# Side-chain changes at a nanobody interface with a RidA family protein

Target, a RidA family protein from the Bacteroidota/Chlorobiota group: MQRAAITDAKTIGPYSPAQQVGNFLFVSGQIGLNTLTGKLESQDIETETRQVLVNLMGILQSAGYDSSNVVSTNVYLKDINDFVKMNVVYAKYFQEGNYPTRATVQVAALPKDARIEISAIAYKSNKK

Starting nanobody (VHH): DVQLVESGGGLVQPGGSLRLSCAASGRSISFINVGWFRQAPGKAREFVVAISGLGDTEDAVSLEGRFTISRDNAKNTVYLQINSLRPEDTAVYYCASIVRTNGGPPEDEEVWDYWGQGTLVTVSS

Structure prediction before any mutation:
């Protein structure tokens, strides 16, 4: 079984941005860091969710994957009351009728006092 | 990975305007940061302005708002509008991109992963 770290993305801790194992890509949880500044600058959940998903799509793209390849996500919210607003933004990054599986939970805290973190698993068949 | 091709440089008169283009290929500009640097003769290359995949911008503090960045996602192209041109704006202008999710300060050219060839802007007097 072959394993490769995705080296295009820079991290701030002891983890890979993503690991490719065969046809699977395992993407580390993304928080809404502004990639120009490296800071968490979003003022509300909608803007922060958008930043998280853009960061996630950037990692997918760097590994040759896209949002249609995402089969599963986990969403971690600081405040579960943000669920509806988060969903409105989240839905724009995936195709209706082909959403990934998902779990959404409230957590006690997230790194850098973030409002949301999303991790993902993607799959792409080599036979196409 | 990302290929960047600048165009639009040339000779202009002081007080004029110019629009530079940076055509990107290999990745969607909707998911990366793109920016402009410039290098005047005999000087270090300096940061001008950048735009994120979401359209957020960061400008160099010293440029007084004369430089405006924009993008066209359909053409995968980023633009630099330069207004009120001055002789000190004479430089080679470089398009660059950051694909990292934990970007450092945009003024630090070491954080930029991919670079175009540059386009020369000359402001005569």
């Amino acid at each position: 079984m072959q394993r490769a770290a995705i080296t295009d993305a820079k991290t701030i801790g002891p983890y890979s941005p993503a690991q490719q194992v065969g046809n699977f890509l395992f993407v580390s949880g993304q928080i809404g860091l502004n990639t120009l500044t490296g800071k968490l600058e979003s003022q509300d959940i909608e803007t922060e969710t958008r930043q998280v998903l853009v960061n996630l799509m950037g990692i997918l793209q760097s590994a040759g994957y896209d949002s249609s390849n995402v089969v599963s996500t986990n969403v971690y919210l600081k405040d579960i009351n943000d669920f509806v607003k988060m969903n409105v933004v989240y839905a724009k990054y995936f195709q209706e009728g082909n959403y990934p599986t998902r779990a959404t939970v409230q957590v006690a805290a997230l790194p850098k006092d973030a409002r949301i973190e999303i991790s993902a698993i993607a799959y792409k068949s080599n036979k196409k | 990975d990302v290929q960047l091709v600048e165009s639009g440089g040339g000779l202009v008169q002081p007080g004029g305007s110019l629009r530079l283009s940076c055509a990107a290929s290999g990745r969607s500009i909707s998911f990366i940061n793109v920016g402009w640097f410039r290098q005047a003769p005999g000087k270090a290359r300096e940061f001008v302005v950048a735009i994120s995949g979401l359209g957020d911008t960061e400008d160099a503090v010293s440029l007084e708002g004369r430089f405006t960045i924009s993008r066209d996602n359909a053409k995968n192209t980023v633009y630099l509008q330069i207004n009120s041109l001055r002789p000190e704006d004479t430089a080679v202008y470089y398009c660059a991109s950051i694909v990292r999710t934990n970007g450092g300060p945009p003024e630090d050219e070491e954080v930029w992963d991919y670079w175009g060839q540059g386009t020369l802007v000359t402001v005569s007097s």

All structures and effects on binding described here are computed predictions, not measurements. Residues are numbered sequentially along each chain, without an antibody numbering scheme.

The site combines a helical surface, target R50 to A63, with loops around target D8 to I12 and L33 to G38. Binder F31 and L54 rest on the helix, while binder N33, A50, S52 and E58 gather around target L36. Target D8 forms a salt bridge with binder R27 and a hydrogen bond with binder Y114. Each step changes the current lead, initially the starting nanobody, and is compared with it.

## Contacts around target D8 and L36

Step 1, R27K/N33K/W112Y/Y114N, ranks far lower than the start. The variant has no reliable pose, so only the old contacts can be read. Binder N33 hydrogen-bonds to target T35, including its backbone, and a long lysine may not fit there. Both binder residues bonded to target D8 also change, so the cause is not isolated.

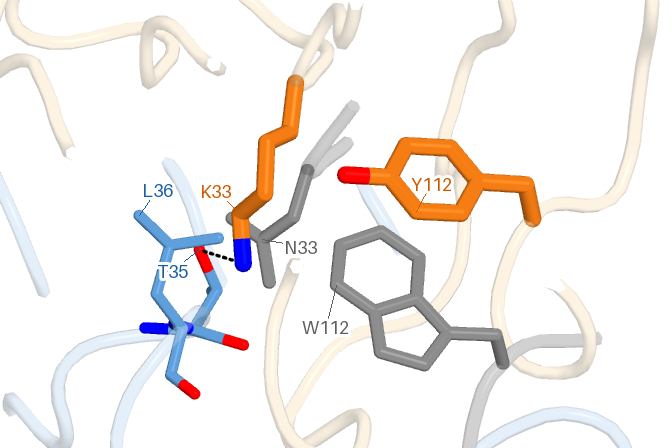
N33K and W112Y near target T35 and L36, with old side chains in gray, new ones in orange and target residues in blue. Throughout, dashed lines are the polar contacts of just the one model drawn; a bond that most other predictions lack is treated as absent in the text.

Step 2 introduces F31R/S52P/P105K and also ranks far lower. Its placement is uncertain. Arginine puts a charge where binder F31 covers target V54, M57 and Q61, and proline may distort CDR2 where binder S52 meets target L36. Binder P105 has no stable contact to lose.

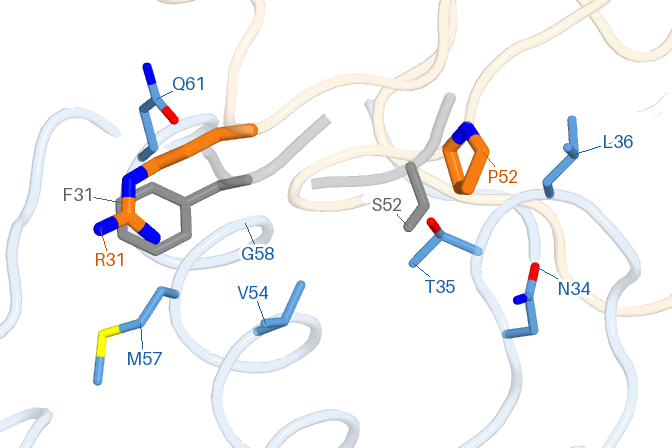
F31R and S52P with target L36, V54, M57 and Q61.

With R27Y/A50Y/S52Y/E58H, step 3 ranks lower, and the start remains the lead. No dependable pose emerges. Tyrosine cannot reproduce the salt bridge from binder R27 to target D8, and three new rings around target L36 plausibly crowd it.

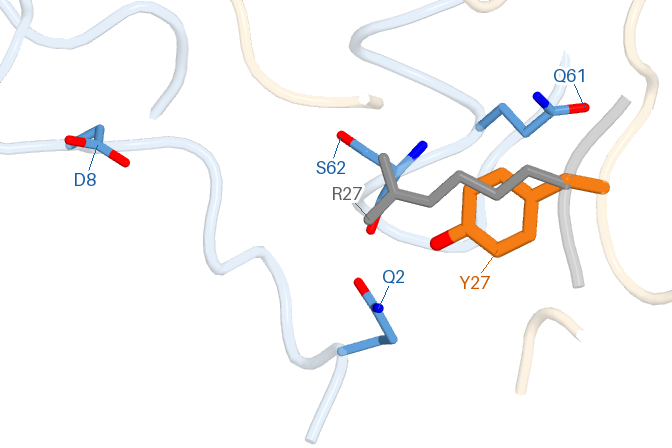
R27Y beside target D8, Q61 and S62.

## The helical surface around target V54

In step 4, L54Y/T101V/P105W ranks far lower. In the lead, binder L54 lies against target R50, Q51 and V54, and binder T101 against target N55. Tyrosine may be too large for the leucine's place, but the variant cannot be positioned well enough to tell.

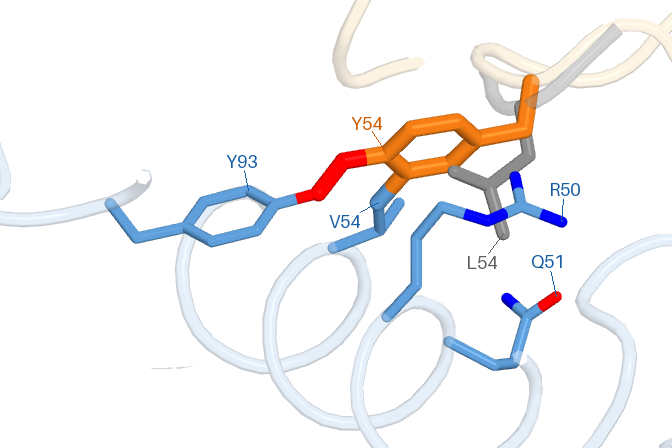
L54Y with target R50, Q51, V54 and Y93.

Step 5, F31Y/P106A/E110G, ranks higher and becomes the current lead. Binder Y31 keeps the ring's contacts with target V54, M57 and Q61. Binder A106 only grazes target L36 and binder G110 has no stable contact, like their predecessors.

The differences appear elsewhere in CDR3. Binder T101 gains a backbone-to-backbone hydrogen bond with target T35, binder T101 and W112 settle against target L36, and binder N102 loses its packing with target I12. Removing a proline and adding a glycine may let the loop reseat, although no change is tested alone.

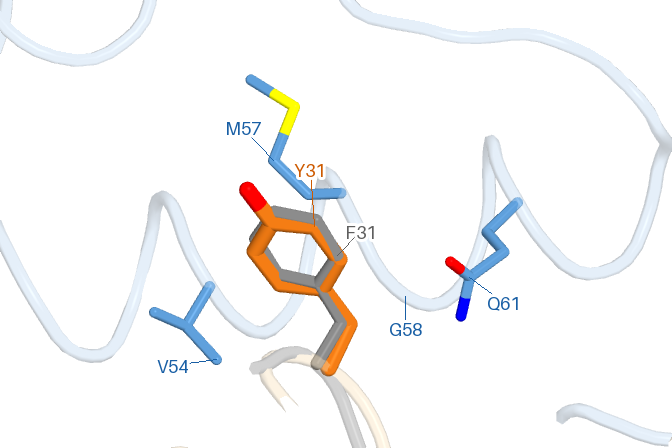
F31Y against target V54, M57, G58 and Q61.

## CDR3 and the loop around target K10

E58R/R100H/N102G/G104R ranks higher in step 6 and is carried forward. Before the change, binder R100 touches target K10 and T35 and hydrogen-bonds to target Q30. Binder H100 instead pairs its backbone with that of target K10 and rests on target L33 and T35, while binder I98 gains contact with target K10. Removing a positive charge beside that lysine may help.

Binder R58, G102 and R104 make only glancing contacts. The gain comes despite losing the hydrogen bond from binder N102 to the backbone of target T11.

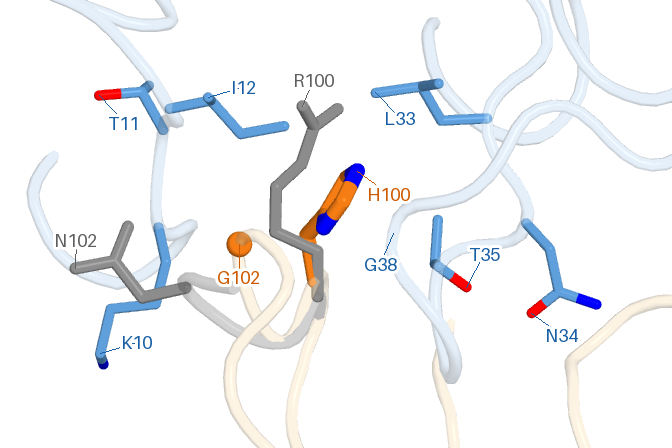
R100H and N102G among target K10, T11, I12, L33 and T35.

Step 7 makes Y31N/V99T/Y114M and ranks far lower. Of the three helix contacts of binder Y31, asparagine retains only target M57, and binder M114 loses the hydrogen bond to target D8. Binder T99 adds hydrogen bonds to that aspartate, but binder T101 loses its bonds to the backbone of target T35 and L36. The new polar contacts apparently do not offset these losses.

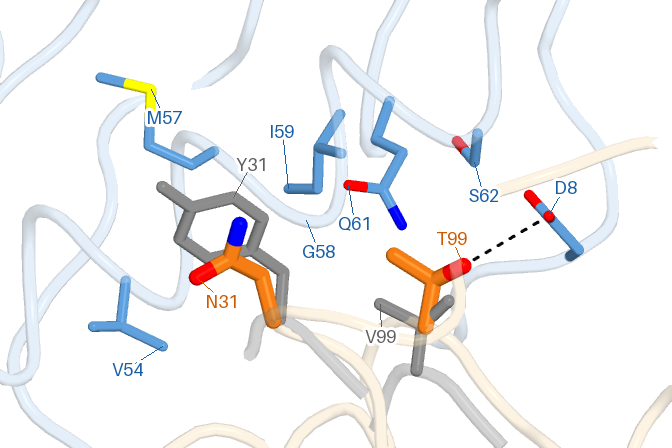
V99T and Y31N with target D8, V54, M57, G58 and Q61.

The step 8 variant, I98Q/D113K/Y114R, ranks lower. The salt bridge from binder D113 to target K10 gives way to two neighboring lysines, which probably repel. Binder Q98 and R114 also lose their predecessors' contacts with target K10 and D8, respectively. Arginine forms no lasting pair with the aspartate, despite its complementary charge.

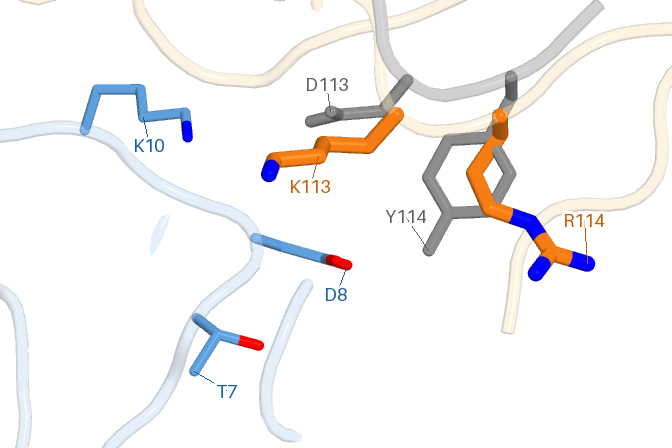
D113K and Y114R near target T7, D8 and K10.

## Between the helix and the target loops

For step 9, R27E/Y31N/Y114K ranks far lower. There is no trustworthy pose to interpret. Glutamate would put a negative charge where binder R27 pairs with target D8, and the ring at binder position 31 is again removed. Either could contribute, as could the loss of binder Y114.

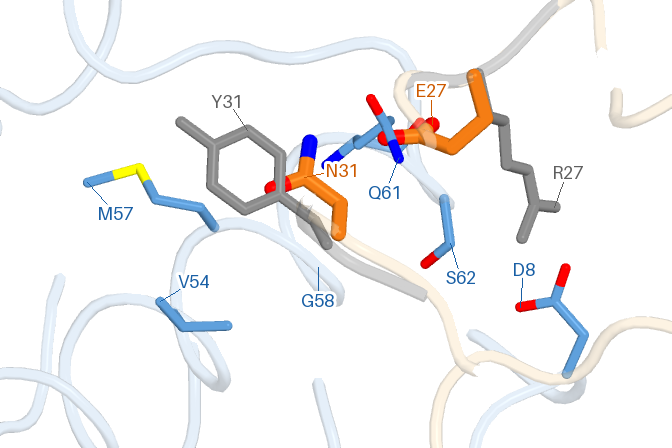
R27E and Y31N, overlaid on the earlier design's pose, near target D8, V54, M57, Q61 and S62.

Step 10, S28Y/V99I/T101D, ranks far lower as well. Binder Y28 keeps the backbone hydrogen bond to target Q61, and binder I99 still reaches the helix. Binder D101, however, loses the threonine's hydrogen bonds to the backbone of target T35 and L36 and only brushes that loop. Aspartate is costly to remove from water, which may make it a poor fit for this uncharged stretch.

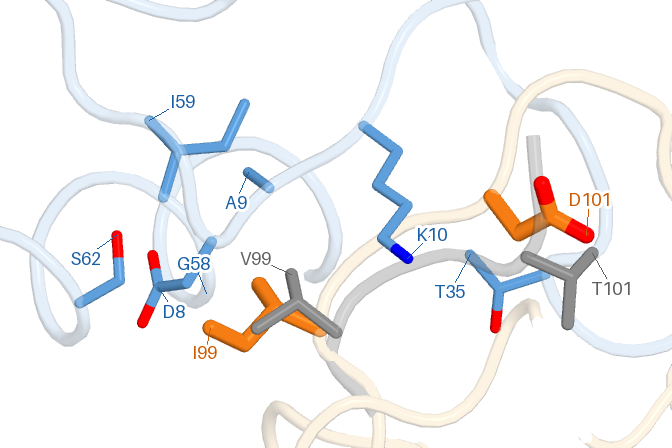
V99I and T101D with target D8, K10, T35, G58 and S62.

S52A/H100P/G102T, in step 11, ranks far lower than the current lead. Binder A52 still meets target L36, and binder T102 remains peripheral. Binder P100 loses the backbone pairing with target K10, and neighboring T101 bonds to that lysine's backbone while losing its own pairing with target T35. Proline, rigid and lacking an amide hydrogen, probably disturbs the alignment of CDR3.

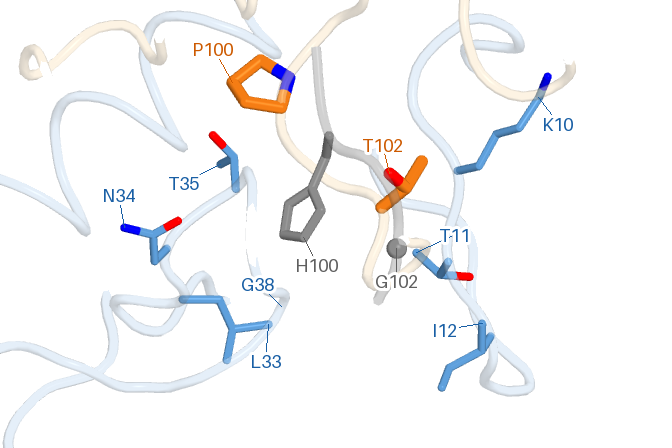
H100P and G102T beside target K10, T11, L33 and T35.

## The loop at target T35

In step 12, N33H/I51L/G102N ranks far lower. The variant's pose is unresolved. Binder I51 and G102 scarcely touch the target in the lead, so suspicion falls on the bulkier histidine replacing binder N33 at target T35. An effect on the nanobody's own fold is also possible.

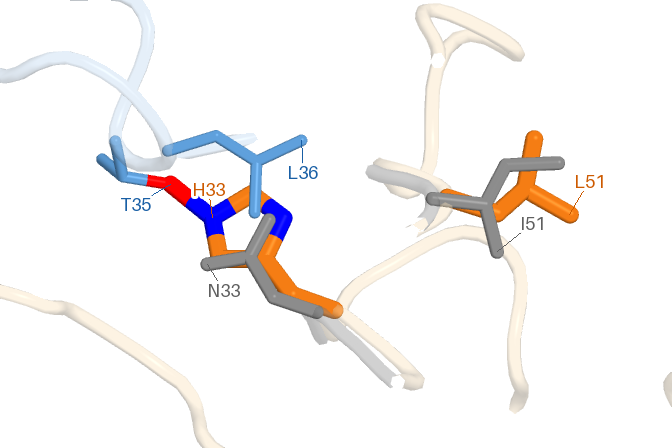
N33H and I51L near target T35 and L36.

Step 13 brings I32A/N33T/I98F, which ranks higher and becomes the current lead. Binder T33 keeps a hydrogen bond to target T35, and binder F98 rests on that same threonine, whereas I98 touches target K10. Binder A32, like the isoleucine, only skims target Q61. A compact polar residue at binder position 33 may leave room for the new ring, though their contributions are not separated.

The pose also shifts. Binder R27 gives up its salt bridge with target D8, bonding to the backbone of target S62 and touching target G64, while binder S28 makes a new hydrogen bond to target Q61.

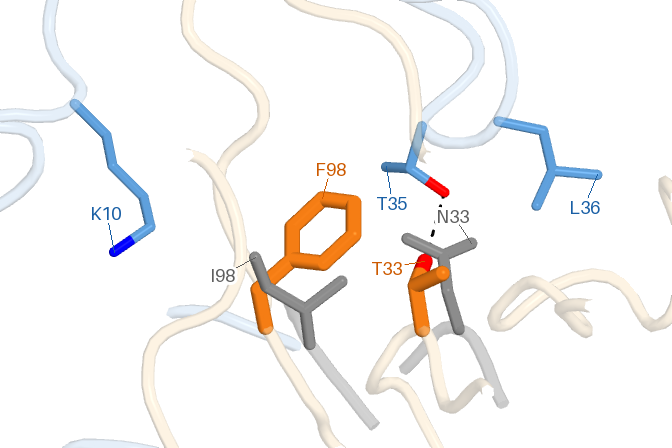
N33T and I98F with target K10, T35 and L36.

## Backbone contacts at target Q61, L36 and K10

With S30K/A106G/V111D, step 14 ranks far lower. In the shifted lead, binder S30 hydrogen-bonds to target Q61, binder A106 lies against target L36 and pairs with its backbone, and binder V111 touches target K10. All of these contacts fade or vanish. Binder D111 forms no salt bridge in exchange, suggesting that this position suits nonpolar contact with the lysine.

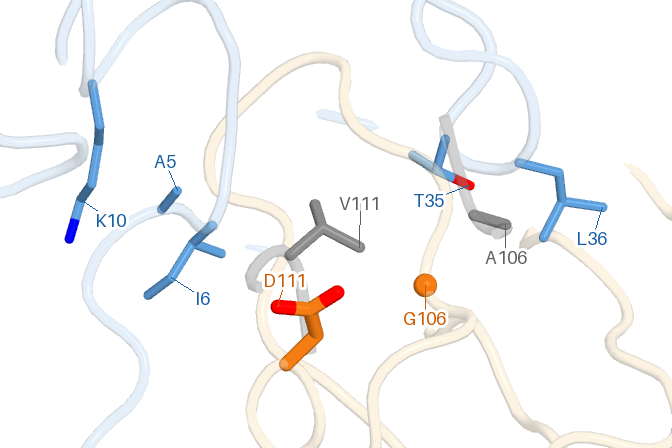
A106G and V111D near target K10, T35 and L36.

Step 15, S30Y/A50Y/D56K/G110Y, ranks far lower. The complex cannot be modelled with confidence. Tyrosines replace small residues facing target Q61, L36 and K10, including binder G110, whose backbone now bonds to that lysine. Crowding is a plausible cause, but the charge reversal at binder position 56 may also matter.

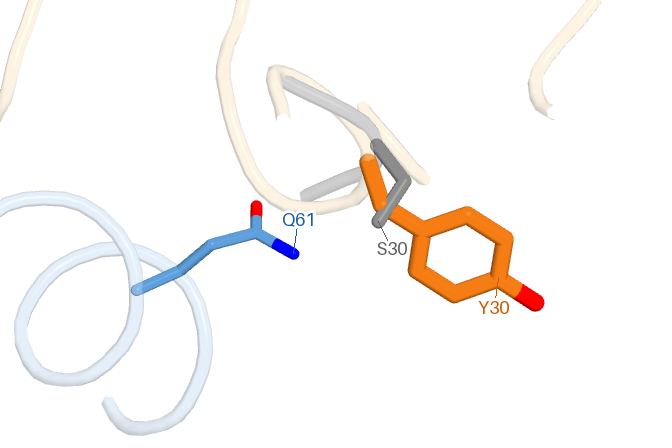
S30Y, overlaid on the earlier design's pose, beside target Q61.

## The whole interface

The best design is the step 13 variant, which carries F31Y/P106A/E110G, E58R/R100H/N102G/G104R and I32A/N33T/I98F. It ranks far higher than the start, and its interface is predicted with confidence.

Final sequence: DVQLVESGGGLVQPGGSLRLSCAASGRSISYATVGWFRQAPGKAREFVVAISGLGDTRDAVSLEGRFTISRDNAKNTVYLQINSLRPEDTAVYYCASFVHTGGRPAEDEGVWDYWGQGTLVTVSS

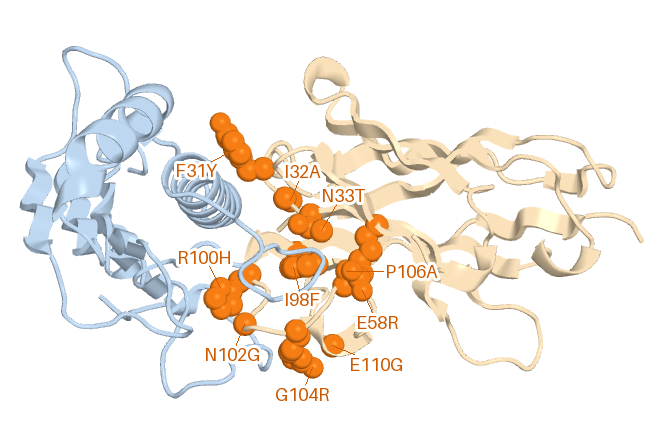
The final complex, with the target in pale blue, the binder in pale orange and side chains that differ from the start as orange spheres.

Because changes always come in groups, preferences at single positions are inferences. On the helix, the predictions favor an aromatic ring at binder position 31 and medium-sized aliphatic side chains at binder 54 and 99, with binder S28 and S30 hydrogen-bonding to target Q61. Around target T35 and L36, they favor a compact hydrogen-bonding residue at binder 33, a hydrophobic one at 98, threonine at 101 and small residues at 50, 52 and 106. Target K10 is best met by the negative charge of binder D113, the nonpolar side chain of binder V111 and the backbones of binder G110 and W112.

The predictions disfavor combinations that add bulk at binder positions 30, 33 or 50, put proline at 52 or 100, introduce charge at 31, 101 or 111, or reverse it at 113. Every variant replacing binder R27 or Y114 also ranks lower, so the predictions favor keeping both, even though their original bonds to target D8 are not among the final design's contacts.